# Minibinder variants against a Meloidogyne calponin-homology domain

The target was a calponin-homology (CH) domain-containing protein from Meloidogyne.

Target sequence: MSAPRSVASGVGAAVMNKQASKYNEVEGELLLNWIKKVTGENIAINGTRENFVKQLKDGTLLCKFANKIVPNSITKAQAKPNSTFQYMNNLELFLTFISSQGVPREEQFRAVDLVESRDLYSVCMTLNSLGRILERQGKTHPEQVKSSEILNLGTGDQVRLRV

Starting binder sequence: MSEEEFEELFKRFVSRFTARDLVIAVALEVRELLERKEVTSFGSAFKQLSRVVVKQLRKTGQERKAREVRRKLKEVWREYKRRKRAQ

Predicted complex (target, then binder):
């Protein structure tokens, strides 16, 4: 049984849900695969909304990801969080790392977007923005469909197996 | 989570959470406690956790945010009761 919705946040939640409809499962899978490869963690990488939230919600995987990119960038994450507040704390530590990498604030998700599962598109936007910055530095980045392989289908599911 | 662990969390990052986000976090936490069967009633758990969150904000000197969070939590509580009576 789900908890009752908050009256005070009802309108705000509706706006976030509208933006969250842009979430693309192919993009989610590519991003989870990137995180899996960088961290070495054995996670399911399918891009369903359920799995994307499951893997990222508590913030531990994202903090490990940050530490693989820049060693010791996050030293105070809770390794075994067991509450929403601990999840949000870990996510805020990750977002501090994101800011330190030069991702503009307007391209960053908020912790509640992920823990509430209301705006996973913003989570993807943040990770892709990080990927572009790291790519310019000659570091890691998520898999992308090459521009010559972008299909005229007009969707975000342009994963190709050529590479 | 113990009260001491919660207080440490708040001291560290509370400025990054809006009153709205804290209210959402209370509701989500109660839902998770219900799912894990650590509590038996949403209403009882929500009231208890709401009180703890407001108390911790006041203990850290954030009186304005504590008043705002309390007000929003009361609105959520009243809506919850109204919907329960309708069911």
């Amino acid at each position: 049984m789900s908890a009752p919705r908050s009256v005070a946040s009802g309108v705000g939640a509706a706006v976030m849900n509208k933006q969250a409809s842009k979430y693309n499962e192919v993009e989610g899978e590519l991003l989870l695969n990137w995180i899996k490869k960088v961290t070495g963690e054995n996670i399911a990488i399918n891009g369903t909304r359920e799995n994307f939230v499951k893997q990222l919600k508590d913030g531990t995987l994202l903090c490990k990801f940050a530490n693989k990119i820049v060693p010791n960038s996050i030293t105070k994450a809770q390794a075994k969080p067991n509450s929403t507040f601990q999840y949000m704390n870990n996510l805020e530590l990750f977002l501090t790392f994101i800011s330190s990498q030069g991702v503009p604030r307007e391209e960053q998700f908020r912790a509640v977007d992920l823990v509430e599962s209301r705006d996973l598109y913003s989570v993807c936007m943040t990770l892709n923005s990080l990927g572009r910055i790291l790519e310019r530095q000659g570091k890691t980045h998520p898999e992308q469909v090459k521009s010559s392989e972008i299909l005229n289908l007009g969707t975000g599911d342009q994963v190709r197996l050529r590479v | 989570m113990s009260e001491e662990e919660f207080e440490e969390l708040f001291k560290r990052f509370v400025s990054r959470f809006t009153a709205r986000d804290l209210v959402i976090a209370v509701a989500l936490e109660v839902r998770e406690l219900l799912e894990r069967k650590e509590v038996t009633s949403f209403g009882s758990a929500f009231k208890q956790l709401s009180r703890v969150v407001v108390k911790q904000l006041r203990k850290t000197g954030q009186e304005r945010k504590a008043r705002e969070v309390r007000r929003k939590l009361k609105e959520v509580w009243r809506e919850y009761k109204r919907r329960k009576r309708a069911q």

All structures and effects here came from computational prediction and may differ from real binding.

## Val23Ala and Val30Ala

The first variant shortened two valines in the binder's second helix, neither of which had steady contact with the target. The pair was predicted to improve binding, and the variant became the current lead. The alanines made no steady contact either, but binder Val26 now lay against target Phe85, and binder Glu29 against target Thr84. Trimming the helix may have let it settle more closely, though neither edit was tested alone.

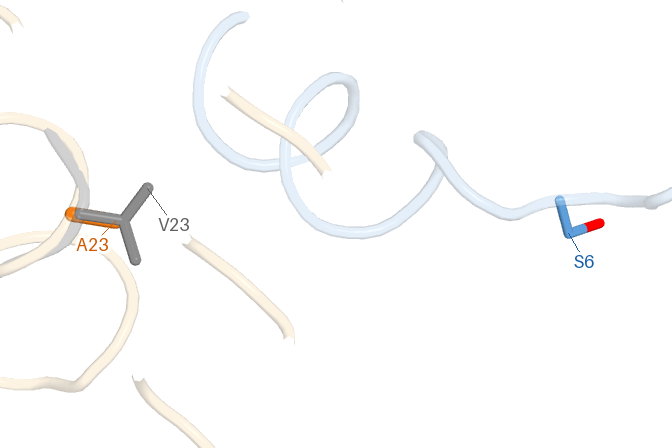
Val23Ala near target Ser6, with the old side chain in gray, the new one in orange and the target in blue. Throughout, dashed lines are the polar contacts of just the one model drawn; the text counts only contacts that most of the models share.

## Ile24Tyr

Binder Ile24, in the second helix, grazed target Val112 and Glu116. Replacing it with tyrosine was predicted to impair binding severely, so the current lead was kept. No reliable bound arrangement emerged, perhaps because a long aromatic ring could not fit where the compact isoleucine had.

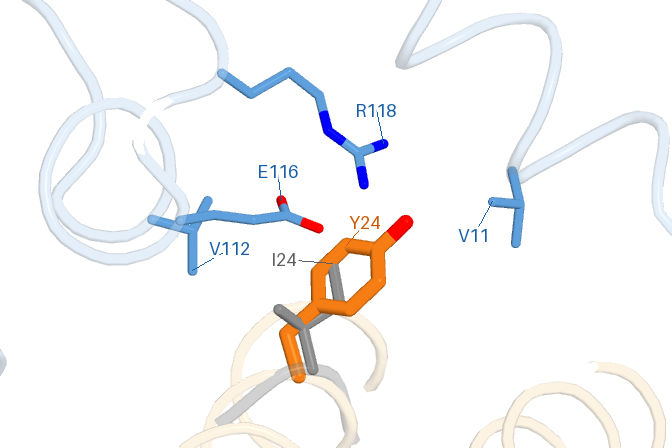
Ile24Tyr laid onto the earlier pose, with target Val11, Val112, Glu116 and Arg118.

## Ala25Ile

This edit enlarged binder Ala25, which rested against target Phe85 and Met88. The predicted result was a large impairment of binding, and the edit was dropped. Isoleucine touched the same two residues, while binder Asp21 lost its contact with target Val112. The branched side chain probably propped the helix away from a surface that alanine already fitted.

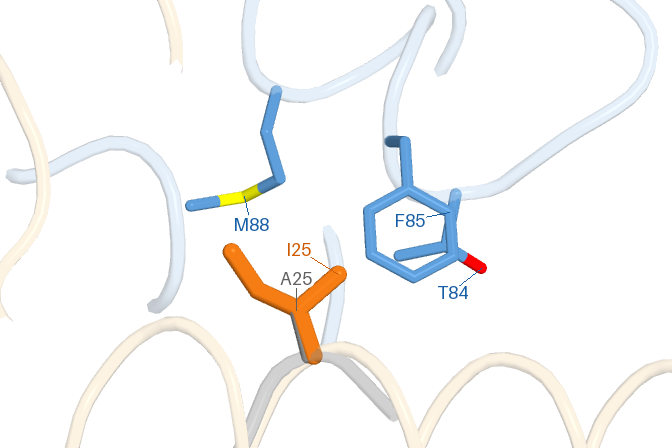
Ala25Ile with target Thr84, Phe85 and Met88, the old binder laid onto the new pose.

## Ile24Gln and Glu29Arg

Binder Ile24 lightly touched target Val112 and Glu116. Further along the helix, Glu29 lay against target Ser83, Thr84 and Phe85 and formed hydrogen bonds to Thr84, including its backbone. Together, the edits were predicted to impair binding greatly and were discarded. The complex could not be modelled with confidence. Arginine cannot accept hydrogen bonds as glutamate does, a plausible cause, although the polar glutamine may also have contributed.

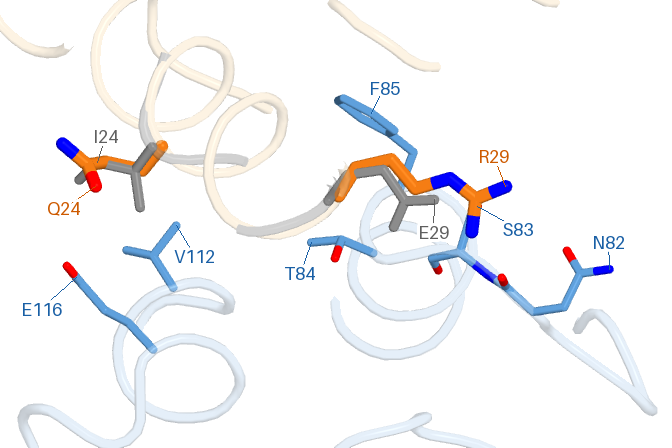
Ile24Gln and Glu29Arg laid onto the earlier pose, with target Asn82 to Phe85, Val112 and Glu116.

## Glu32Leu

Binder Glu32, in the second helix, formed a salt bridge with target Lys57. Exchanging it for leucine was predicted to improve binding, and this variant took over as the current lead. The binder shifted, and Leu32 brushed target Asn82, Thr84 and Tyr87. An exposed salt bridge often contributes little because water competes for both charges, so a nonpolar side chain may have suited this edge better.

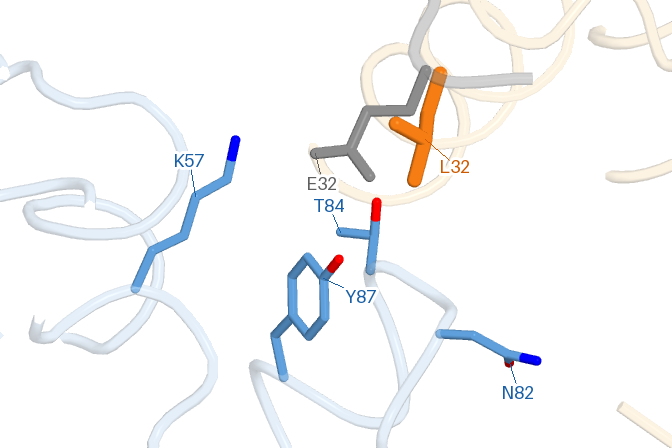
Glu32Leu with target Lys57, Asn82, Thr84 and Tyr87.

## Arg16Phe and Glu29Pro

Arg16, in the binder's first helix, leaned on target Glu92, while binder Glu29 held the target's Ser83 to Phe85 stretch. This variant was predicted to impair binding severely and was set aside. It yielded no trustworthy pose. Proline lacks glutamate's hydrogen-bonding groups and tends to disrupt helices, and phenylalanine removed a positive charge beside Glu92. Either could have mattered.

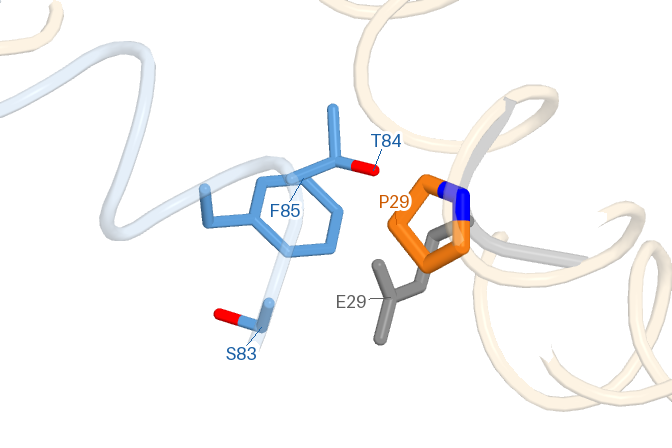
Glu29Pro laid onto the earlier pose, with target Ser83, Thr84 and Phe85.

## Phe10Leu and Arg12Glu

Both edits fell in the binder's first helix. In the current lead, Phe10 had no steady target contact, and Arg12 sat near the similarly charged target Lys76. The combination was predicted to improve binding and was carried forward as the current lead. Neither new residue touched the target consistently, but binder Arg16 gained a hydrogen bond to target Asn89. Relief of repulsion from Lys76 was a reasonable explanation, though the two edits were not separated.

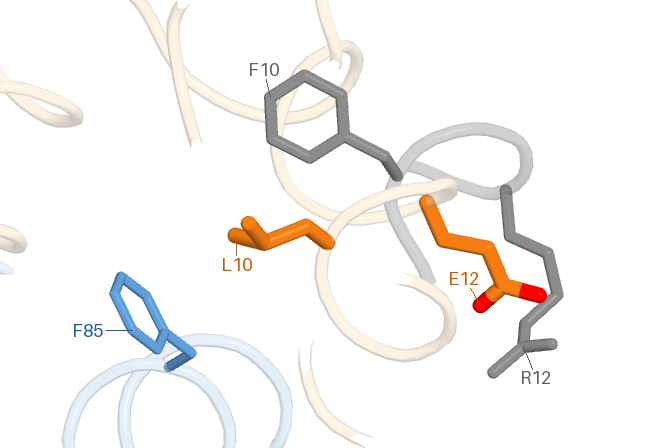
Phe10Leu and Arg12Glu with target Phe85, the old binder laid onto the new pose.

## Phe17Arg

Binder Phe17, in the loop between the first two helices, packed against target Met88 and Glu92. Arginine there was predicted to impair binding and was not kept. In a shifted pose, it still touched Glu92 and made a hydrogen bond to target Asn89, but no longer reached Met88. The polar gain apparently did not make up for the lost hydrophobic cover over the methionine.

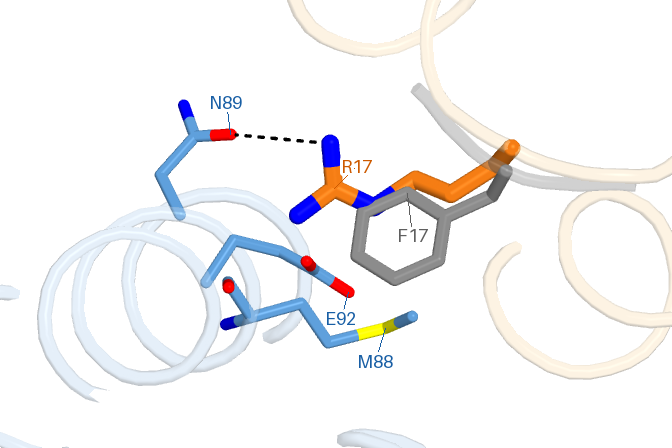
Phe17Arg with target Met88, Asn89 and Glu92, the old binder laid onto the new pose.

## Leu10Ala and Arg20Glu

Binder Leu10 had no steady target contact, and Arg20, early in the second helix, lay near the positive charges of target Arg110 and Arg118. The two edits were predicted to impair binding, leaving the current lead in place. Ala10 made no steady contact, and Glu20 only skimmed Arg110. The contacts did not explain the loss, since the charge reversal looked favorable. Alanine may have weakened the binder's own packing.

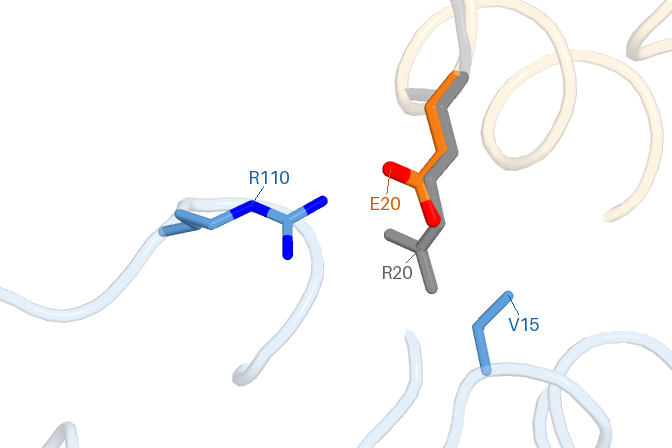
Arg20Glu with target Val15 and Arg110, the old binder laid onto the new pose.

## Asp21Trp

Binder Asp21, in the second helix, made a salt bridge to target Arg110 and touched target Val112. A large impairment of binding was predicted for tryptophan, and it was rejected. The ring met target Met88 and Val112, and binder Phe13 reached target Asn89, but the salt bridge was gone. Binder Ile24, Ala25 and Leu28 also lost contact with target Glu116, Met88 and Val115, respectively. The bulky ring seemed both to remove a charged anchor and to pry the helix loose.

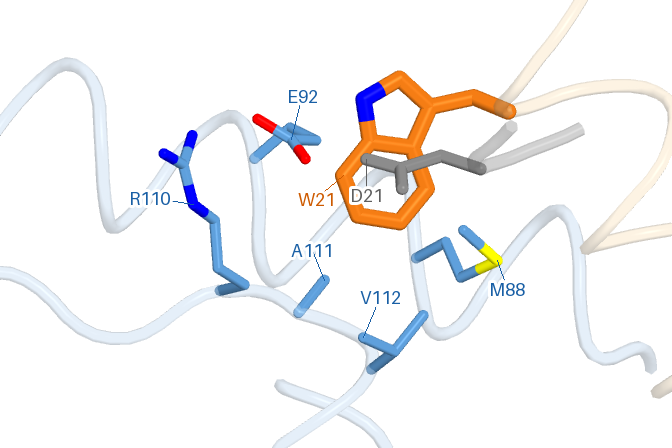
Asp21Trp with target Met88, Glu92, Arg110, Ala111 and Val112.

## Glu29Leu

This variant changed only binder Glu29, which lay against target Ser83 to Phe85 and made several hydrogen bonds to Thr84. Leucine was predicted to impair binding severely, and the glutamate stayed. The binder adopted a different pose, with Leu29 against target Val11 and Val26. Leucine's side chain cannot form hydrogen bonds, which suggested that the glutamate's bonds to Thr84 had held the binder in position.

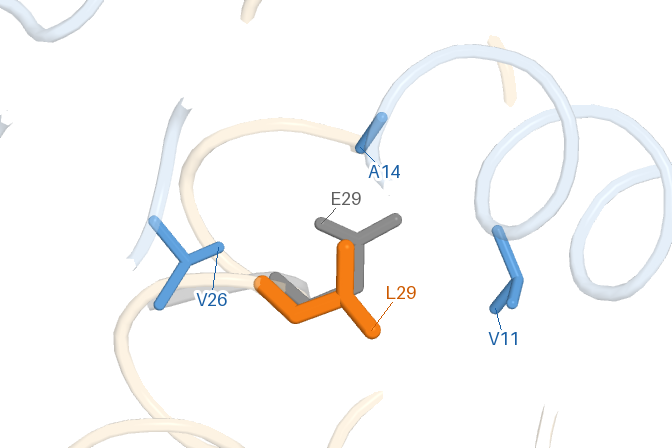
Glu29Leu with target Val11, Ala14 and Val26, the old binder laid onto the new pose.

## Leu28Thr and Glu29Thr

Binder Leu28 packed against target Thr84, Val115 and Glu116, next to Glu29 and its hydrogen bonds to Thr84. The double edit was predicted to impair binding greatly and went no further. In the shifted pose, Thr28 formed a hydrogen bond to Thr84 but reached neither Val115 nor Glu116. Thr29 kept a bond to the Thr84 backbone and still touched target Ser83 and Phe85. Binder Ala25 lost target Met88, and a few contacts formed elsewhere. The threonines were probably too short to reproduce the original fit.

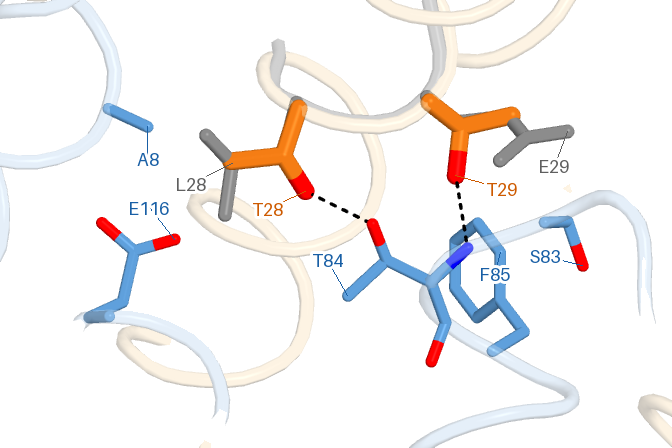
Leu28Thr and Glu29Thr with target Ala8, Ser83 to Phe85 and Glu116, the old binder laid onto the new pose.

## Phe13Ile

Phe13, in the binder's first helix, rested on target Phe85 and Met88. Isoleucine was predicted to leave binding about the same, so the current lead was retained. It kept the Phe85 contact and traded Met88 for target Asn89. This position appeared to accept a nonpolar side chain without needing an aromatic ring.

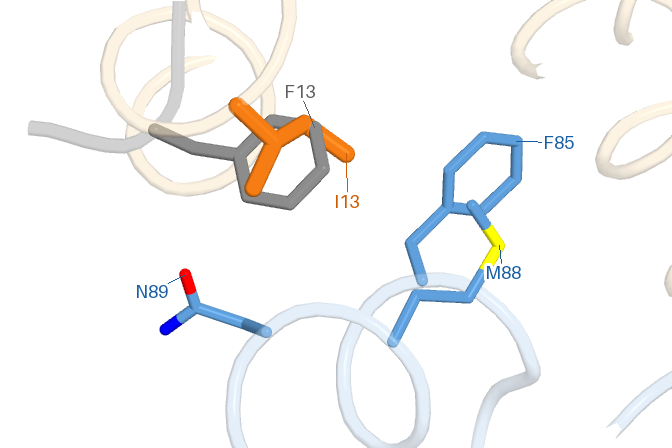
Phe13Ile with target Phe85, Met88 and Asn89.

## Ile24Ala and Glu29Ile

In the current lead, binder Ile24 packed against target Val112 and Glu116, and Glu29 was hydrogen-bonded to target Thr84. Changing both was predicted to impair binding severely, and neither edit was kept. No dependable pose was found. Losing the glutamate could have been enough, as with Glu29Leu, so the cost of shrinking Ile24 remained unknown.

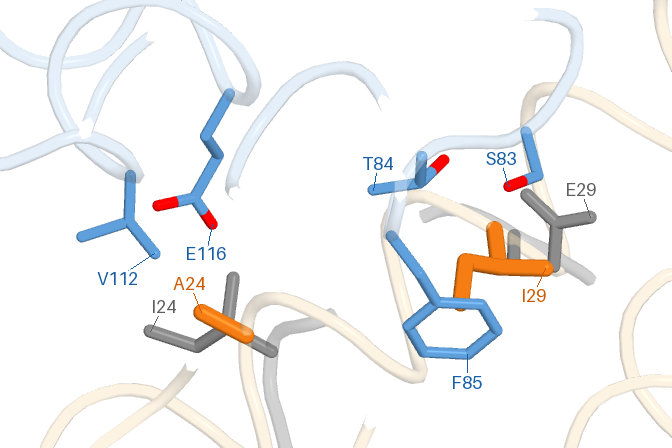
Ile24Ala and Glu29Ile laid onto the earlier pose, with target Ser83 to Phe85, Val112 and Glu116.

## Leu9Ile and Glu29Asn

Leu9, in the binder's first helix, touched target Phe85 and Gln86, while binder Glu29 gripped the adjacent Thr84. The prediction was a large impairment of binding, and the variant was dropped. Its placement on the target was uncertain. Asparagine can form hydrogen bonds but is shorter than glutamate and uncharged, so polarity alone may not have sufficed. Leu9Ile could have added to the loss.

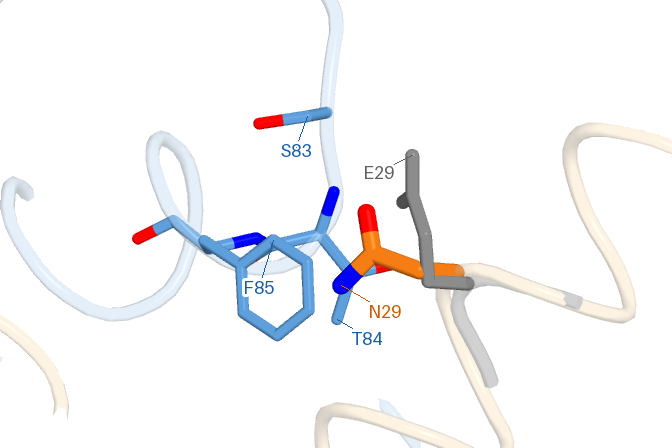
Glu29Asn laid onto the earlier pose, with target Ser83, Thr84 and Phe85.

## Arg20Tyr and Asp21Met

Binder Arg20 sat near target Arg110 and Arg118, while Asp21 paired with Arg110 and touched target Val112. These edits were predicted to impair binding greatly and were not adopted. The pose shifted, with Tyr20 grazing Arg118 and Met21 lying against target Met88 and Glu92. Binder Phe13 and Phe17 changed partners, and Ile24 lost target Glu116. As with Asp21Trp, losing the salt bridge was a likely factor, although the tyrosine's share was unknown.

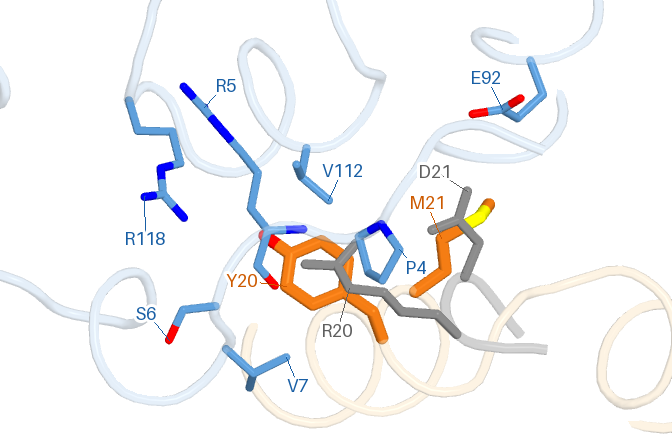
Arg20Tyr and Asp21Met with target Pro4 to Val7, Glu92, Val112 and Arg118.

## Leu9Ile and Leu32Glu

Binder Leu9 touched target Phe85 and Gln86, and Leu32 by now packed against target Ser83 and Tyr87. This variant, which restored the original glutamate, was predicted to impair binding, and the current lead stood. Glu32 regained its salt bridge to target Lys57 in a shifted pose, while Ile9 lost Phe85 and binder Arg36 lost a hydrogen bond to Tyr87. This agreed with the earlier preference for leucine at position 32, though Leu9Ile may have shared the cost.

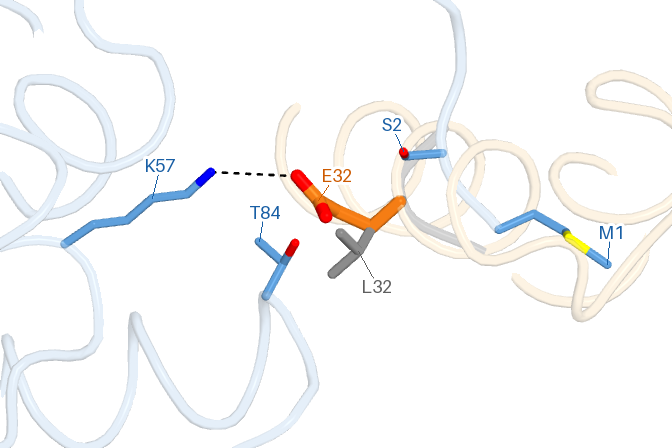
Leu32Glu with target Met1, Ser2, Lys57 and Thr84, the old binder laid onto the new pose.

## The resulting design

The best design carried Phe10Leu, Arg12Glu, Val23Ala, Val30Ala and Glu32Leu. Together they were predicted to improve binding greatly over the start, with a confidently modelled interface.

Final binder sequence: MSEEEFEELLKEFVSRFTARDLAIAVALEARLLLERKEVTSFGSAFKQLSRVVVKQLRKTGQERKAREVRRKLKEVWREYKRRKRAQ

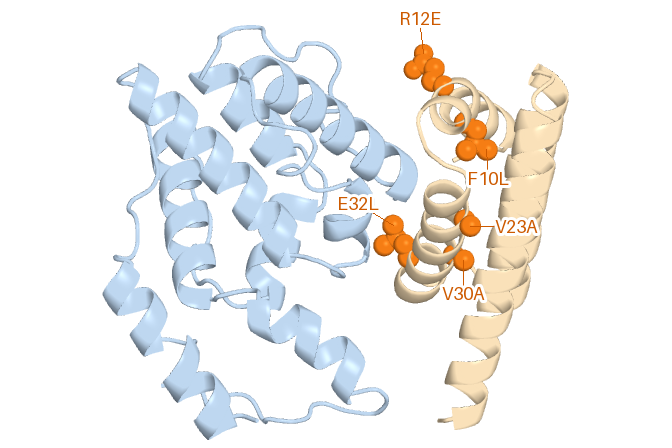
The final complex, with the target in pale blue, the binder in pale orange and the changed side chains as orange spheres.

## What this target wants from a binder

The predictions favored nonpolar cover over target Phe85 and Met88, supplied by binder Phe6, Leu9, Phe13, Phe17 and Ala25. Position 13 tolerated isoleucine, but position 17 preferred phenylalanine to arginine, and position 25 preferred the small alanine to isoleucine. Binder Ile24 and Leu28 extended the packing over target Val112, Val115 and Glu116, and tyrosine was a poor fit at 24.

Two acidic binder residues appeared to anchor this surface: Glu29, hydrogen-bonded to target Thr84, and Asp21, paired with target Arg110. Every variant that replaced either was predicted to bind far worse, although only Glu29Leu and Asp21Trp were tested alone.

At the edges, the predictions favored leucine at binder position 32, beside target Ser83 and Tyr87, over a salt bridge to Lys57. They also favored alanines at 23 and 30, and Leu10 with Glu12, each supported only as a pair. Overall, they argued against removing the acidic anchors, crowding the second helix's contact face or trading hydrophobic cover for polar contacts.